User: The target is the TY-Chap N-terminal domain-containing protein from an unclassified Actinomadura.

Target sequence: MPQDWPDFSARLGRVLAELAPGERSVILIIMDSAEPGCMVQYICGGDGGGTWAEVASNKSLPKHRRLSKDDEQRLRSTGWDKPSGGRWSPVRLPNWSTDRFSDPEADHGVLADMSVTALRDVLRIASPAGLMYDAFDQETGEPVTLGALGVAREPR

Starting binder: QLYYLYEGSFGYGSKKANRLAYHLQKRFEKKFPKPPEELVRYVQEILEAYGAGNKEKVREILEEMKKDPDMKKYYELVKDVVEEFLRR

Modelled complex:
């Protein structure tokens, strides 16, 4: 069990770095156990490696957990790109996202820190004890166990 | 390709398709205020084929788009971004 947010960030960074060079893509979802829609999620590895990351946005968050404009500015200032989609865009990327970690050798400790800022300061999860994860092979759906995270796996 | 949707999409279902979508969005935001539904359909088909690794299909869709007179003002921008990604 991670003792605090810095310990969890270190664990997350190591896990993301280990998955990034993999030949197969792994989906990882870190979520609030009480409200799993409050989450940070990743496509790890595959396609030459690296990581695609997203933070839940007001397009999908429950009404009582919606982000204020100050929350959204905090995500932007942390390095997350705002959602796109709807009638003003030829593409649909409905969550906050970052493409800065597409190189498998990118500093995944930075991505972990960005993720913790989102979980702790924007989504207001009080401690890592309130987290759970799910992980699986993107193509087959086969579960992947990431015990090094130190948080509980979402029950199937 | 199997993917998991958890109260929000991973965009187009793959890391590489999402990166292409991100770059297309950035280019269009600066130039065109409201894309027509036909363009949205072409772009979606390109992203799905690209995410599936079907580069030949991507090129076929670009050729169809080139021949479509309604896409004339969008084609060069879409082609430039997509071809950059096809070279990777």
């Amino acid at each position: 069990m991670p003792q605090d947010w810095p310990d969890f960030s270190a664990r997350l960074g190591r896990v993301l770095a280990e998955l990034a060079p993999g030949e197969r893509s792994v989906i990882l979802i870190i979520m609030d156990s009480a409200e799993p829609g409050c989450m940070v999620q990743y496509i790890c590895g595959g396609d030459g490696g690296g990581t695609w990351a997203e933070v839940a946005s007001n397009k999908s968050l429950p009404k009582h957990r919606r982000l204020s404009k100050d929350d959204e500015q905090r995500l932007r200032s942390t390095g997350w790109d705002k959602p796109s989609g709807g009638r003003w865009s030829p593409v649909r990327l409905p969550n906050w996202s970052t493409d800065r970690f597409s190189d498998p050798e990118a500093d995944h400790g930075v991505l972990a820190d960005m993720s913790v800022t989102a979980l702790r300061d924007v989504l207001r999860i009080a401690s890592p004890a309130g987290l759970m994860y799910d992980a699986f092979d993107q193509e087959t759906g086969e579960p992947v166990t990431l015990g090094a995270l130190g948080v509980a796996r979402e029950p199937r | 390709q199997l993917y998991y949707l958890y109260e929000g999409s991973f965009g187009y279902g793959s890391k590489k398709a999402n990166r292409l979508a991100y770059h297309l969005q950035k280019r269009f935001e600066k130039k065109f205020p409201k894309p027509p539904e036909e363009l949205v359909r072409y772009v979606q088909e390109i992203l799905e084929a690209y995410g599936a690794g079907n580069k030949e299909k991507v090129r076929e869709i670009l050729e169809e788009m080139k021949k479509d007179p309604d896409m004339k003002k969008y084609y060069e921008l879409v082609k430039d971004v997509v071809e950059e990604f096809l070279r990777r």

Advisor: Nothing here is measured in a lab: the structures are computed, and each outcome is a model's prediction.

User: Binder E29, in the first helix, only grazes target K82. What does E29D do?

Advisor: Predicted affinity is essentially unchanged. The shorter aspartate has no lasting target contact, so the brush with K82 probably matters little. The starting binder remains the working design.

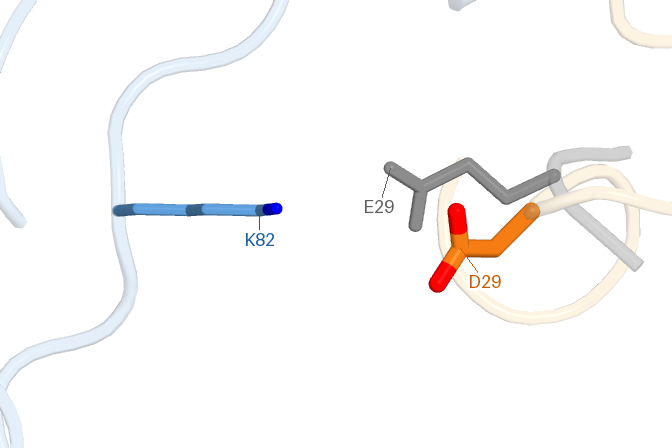
E29D near target K82, with the old side chain gray, the new one orange and target residues blue. The close-ups each come from a single predicted structure, whose polar contacts are dashed; the discussion ignores those that don't recur across predictions.

User: Binder Y12 lies against target V91, R92 and L93 and hydrogen-bonds to the R92 backbone. What about Y12E?

Advisor: Predicted affinity falls. Glutamate keeps none of those contacts, probably because a charged side chain cannot replace a ring covering nonpolar surface. Y12 stays.

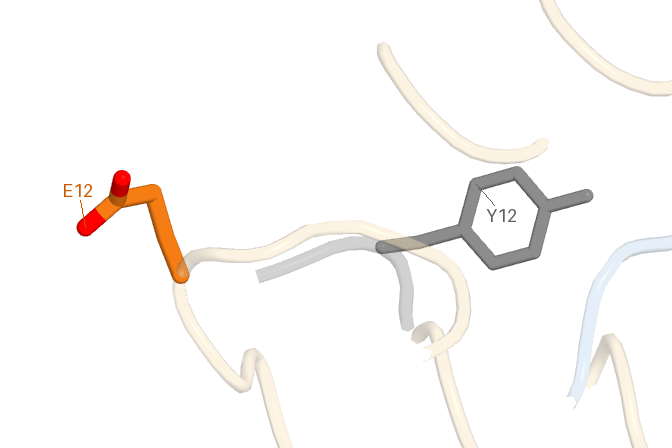
Y12E, with the old binder laid onto the new pose and no target residue close enough to draw.

User: In the first helix, binder F28 rests on target P90. How does F28E fare?

Advisor: It brings a large fall in predicted affinity, and the model cannot place the binder reliably. Binder P35, L39 and V43 also gather around P90, so the substitution probably puts a charge into a hydrophobic cluster.

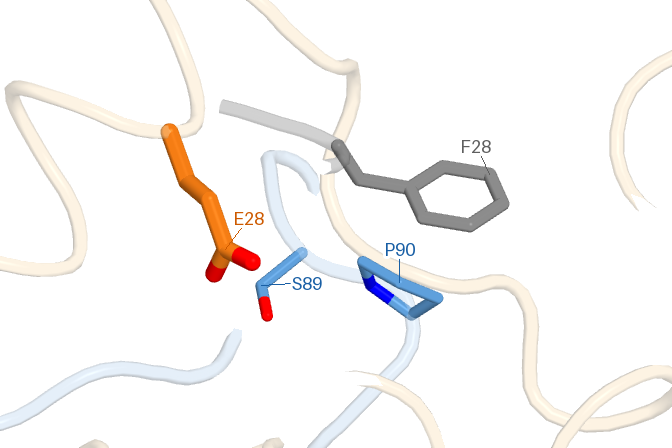
F28E beside target S89 and P90, with the mutant laid onto the earlier pose.

User: Binder Y4, in the opening loop, leans on target I29. What if Y4F removes its hydroxyl?

Advisor: Predicted affinity holds about level. Phenylalanine makes no consistent target contact, suggesting that the I29 contact is dispensable here. The working design keeps Y4.

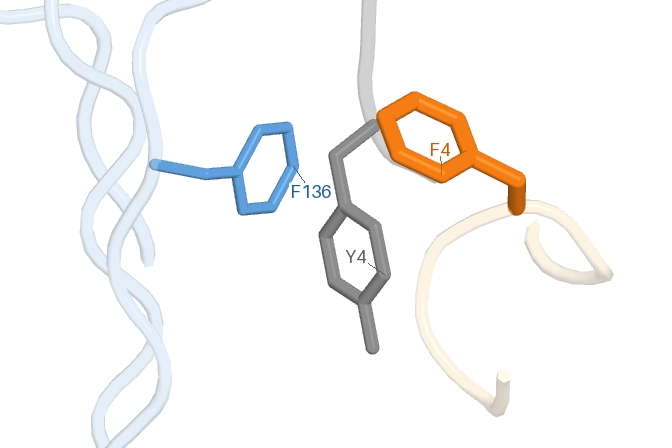
Y4F near target F136, with the old binder laid onto the new pose.

User: Binder N18, in the first helix, sits against target W52 and L93. What happens with N18H?

Advisor: Predicted affinity drops. No dependable binding pose emerges, so the reason is uncertain, but the ring may be too bulky for this spot.

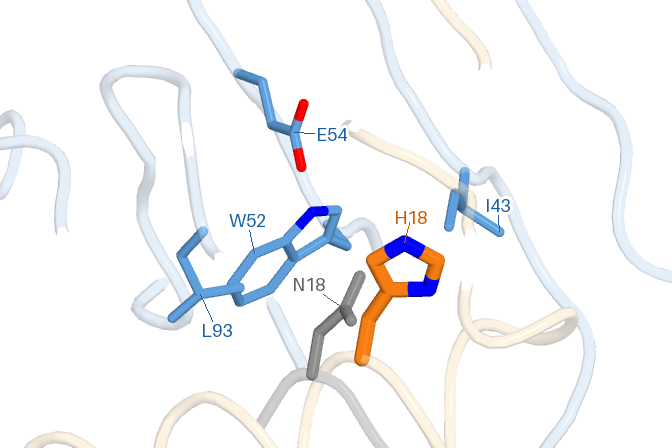
N18H among target I43, W52, E54 and L93.

User: And N18K, replacing that same asparagine with a flexible chain?

Advisor: This mutant lowers predicted affinity too. Lysine touches target I43 and W52 and forms a salt bridge with E54, but the pose shifts, and binder F10 leaves target I27, Q41 and I43. The new charge pair apparently fails to repay that disruption.

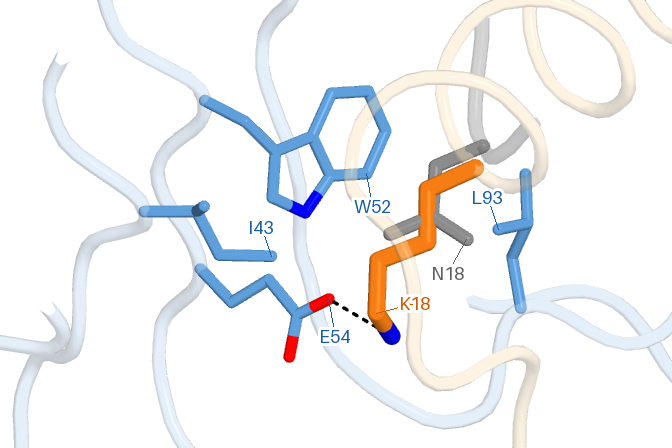
N18K with target I43, W52, E54 and L93.

User: Does N18R behave differently in that spot by target W52 and L93?

Advisor: Again predicted affinity falls, and the model finds no convincing placement. All three replacements are larger than asparagine, which suggests limited room, though positive charge could also contribute. N18 stays.

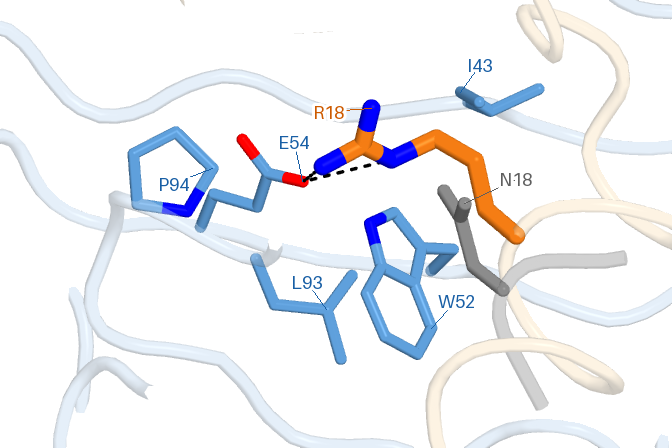
N18R with target I43, W52, E54, L93 and P94.

User: Back at the binder ring touching target P90, what does F28M do?

Advisor: There is little change in predicted affinity. Methionine keeps the P90 contact; elsewhere, binder F10 gains target W52 while binder Y12 loses V91 and L93. Set beside F28E, this suggests that nonpolar character matters more than aromaticity. F28 is retained.

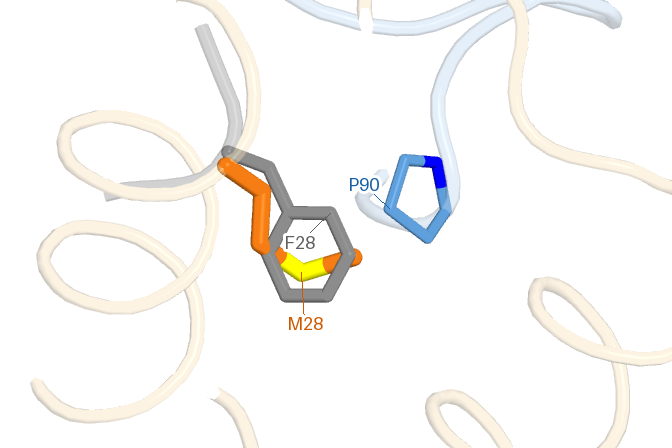
F28M beside target P90.

User: What about Y4I, swapping the binder ring on target I29 for a branched chain?

Advisor: Predicted affinity stays much the same. Isoleucine only skims target F136, another sign that this position contributes little. The substitution is not kept.

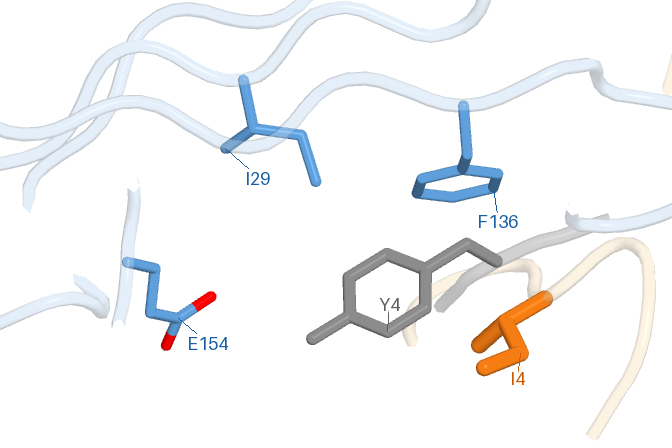
Y4I with target I29, F136 and E154.

User: Binder L2 makes only glancing contact with target G141. How does L2K do?

Advisor: It leaves predicted affinity about where it was. Lysine forms a salt bridge with target E154, but a charge pair so near the chain's end may be too mobile to add much. The working design is still the starting binder.

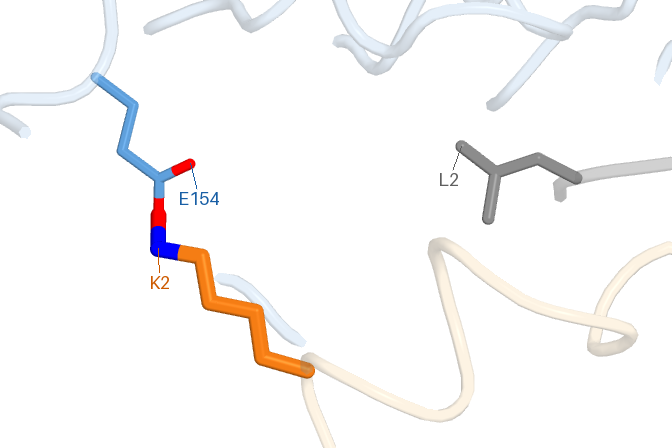
L2K near target E154, with the old binder laid onto the new pose.

User: Binder P35, in the loop after the first helix, nestles against target W88, S89 and P90. What comes of P35A?

Advisor: Predicted affinity rises, and this mutant becomes the working design. Alanine still touches P90 and forms a backbone-to-backbone hydrogen bond with W88. Proline lacks an amide hydrogen, so supplying one plausibly explains the gain. Binder Y22 also meets target W52, and binder K26 pairs with target D81, but both contacts appear in the less favorable Y12E and N18K too.

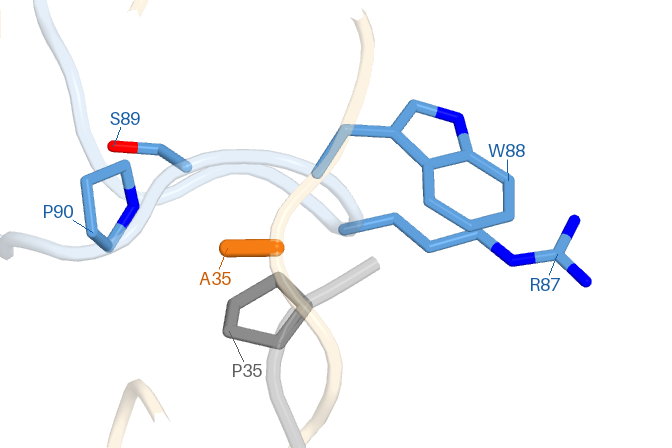
P35A alongside target R87, W88, S89 and P90.

User: In this working design, binder E7 has no persistent target contact. What does E7R do?

Advisor: Up goes predicted affinity, and R7 is carried forward with A35. Arginine lies against target M31 and M39 and makes a salt bridge with E154, while binder F10 gains contact with target E54. Since L2K reaches E154 without benefit, the added packing, or removing a negative charge near E154, may be what counts.

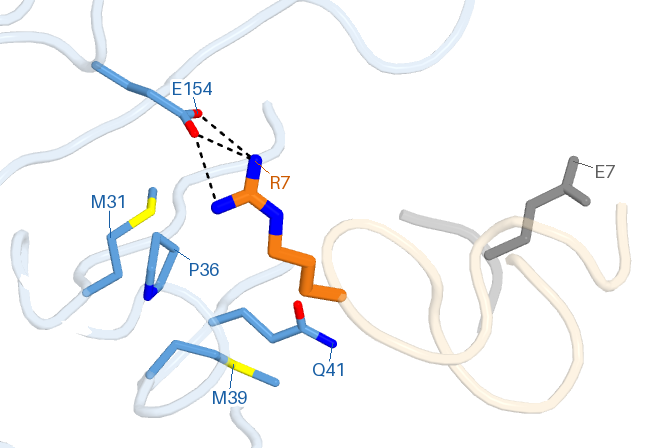
E7R with target M31, P36, M39, Q41 and E154, the old binder laid onto the new pose.

User: Binder K34, in the loop between helices, lies on target W88. What about K34D?

Advisor: Predicted affinity rises, so D34 joins the working design. Aspartate only brushes target R87 and W88, so the contacts don't explain the gain. A negative charge may simply suit the neighborhood of R87 better than a positive one.

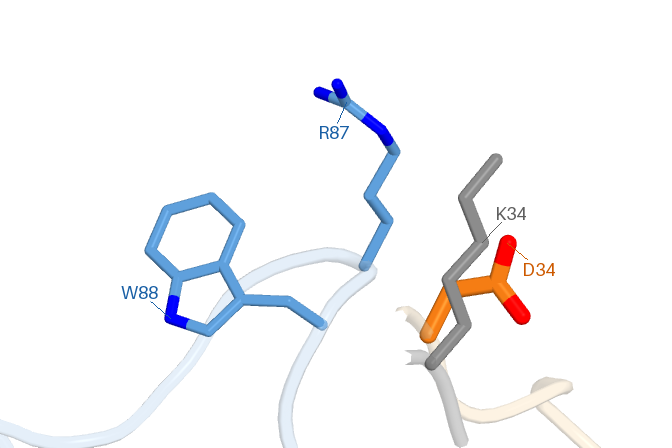
K34D near target R87 and W88.

User: Binder P36, in the same loop, has no regular contact with the target. How does P36D fare?

Advisor: The result is a fall in predicted affinity. Aspartate doesn't engage the target either, and binder Q25 loses its packing against target S89. The cause is unclear, though proline may hold the loop in shape. P36 stays.

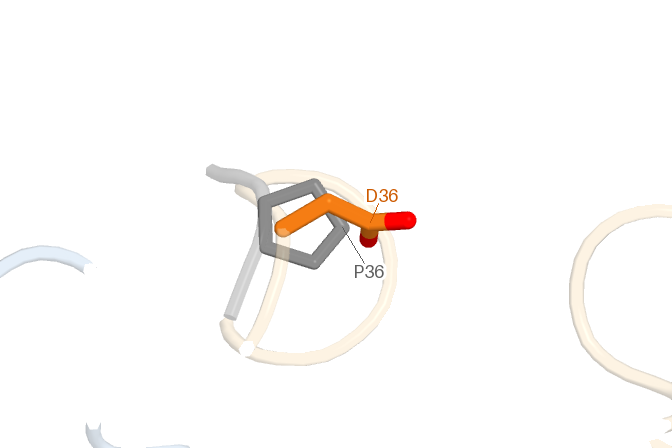
P36D, with no target residue close enough to draw.

User: Binder L24, in the first helix, lightly touches target P90 and V91. And L24V?

Advisor: Predicted affinity declines, so L24 stays. Valine settles against V91, but packing is lost between binder R7 and target M31, and between binder Q25 and target S89. Valine favors helices less than leucine does and may subtly disturb the binder's shape.

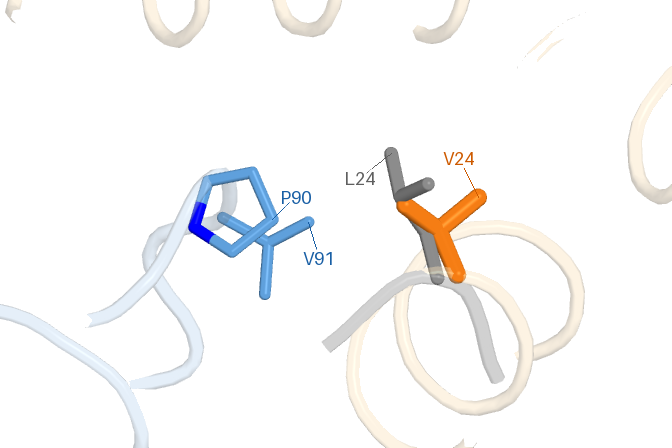
L24V beside target P90 and V91.

User: Binder K15 runs along target I43, T51 and W52 and hydrogen-bonds to the backbone of G45, G46, G49 and G50. What does K15L do?

Advisor: Predicted affinity falls sharply, and the substitution is dropped. The pose shifts: leucine contacts target I27, Q41, I43 and E54, while binder F10 loses I27, Q41 and Y42. Lysine's ammonium group probably anchors the binder to the glycine-rich loop's carbonyls, which leucine cannot do.

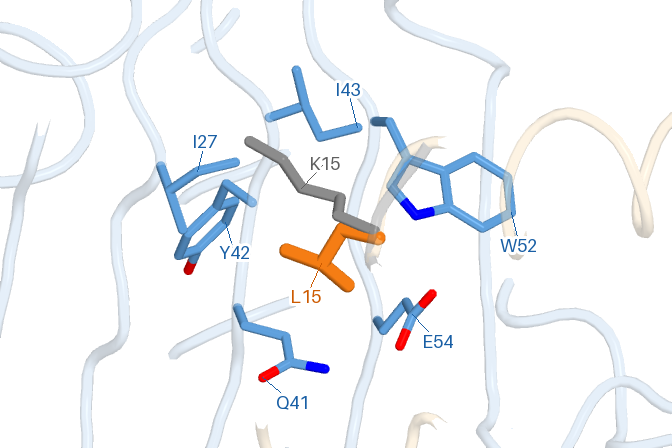
K15L with target I27, Q41, Y42, I43, W52 and E54, the old binder laid onto the new pose.

User: Which design is best overall?

Advisor: The one combining P35A, E7R and K34D. Its predicted affinity is far above the starting binder's, and its interface is modelled with confidence. In this complex, binder A35's backbone hydrogen bond goes to target R87, and binder R7 touches target I29, M31 and P36 while keeping the E154 salt bridge.

Final binder: QLYYLYRGSFGYGSKKANRLAYHLQKRFEKKFPDAPEELVRYVQEILEAYGAGNKEKVREILEEMKKDPDMKKYYELVKDVVEEFLRR

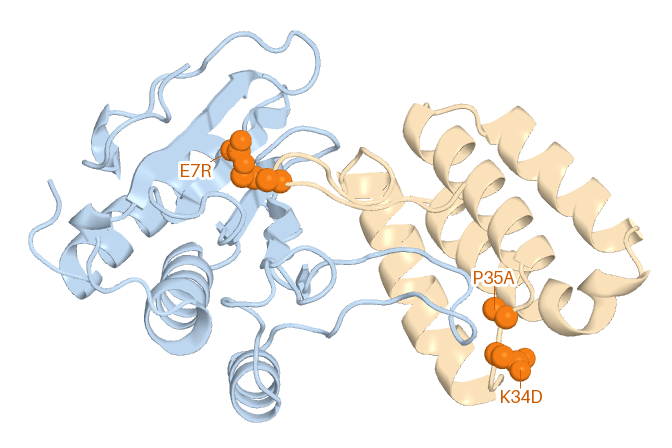
The whole final complex, with the target pale blue, the binder pale orange and the side chains changed by E7R, K34D and P35A as orange spheres.

User: So what does this target want from a binder?

Advisor: The predictions favor lysine at binder position 15 for the target's glycine-rich loop, tyrosine at 12 along target V91 to L93, and a compact asparagine at 18 against target W52 and L93. Target P90 calls for a nonpolar partner at 28, either phenylalanine or methionine. Binder F10 also covers the target's strands, though it is never varied.

Around these, the predictions favor arginine at binder position 7 near target E154, aspartate at 34 near target R87, and alanine at 35, whose backbone can bond to the target's loop. Positions 2, 4 and 29 look indifferent to the substitutions tried.

They disfavor glutamate at binder positions 12 and 28, larger basic residues at 18, leucine at 15, valine at 24 and aspartate at 36, and they give little reason to seek a salt bridge that displaces existing packing.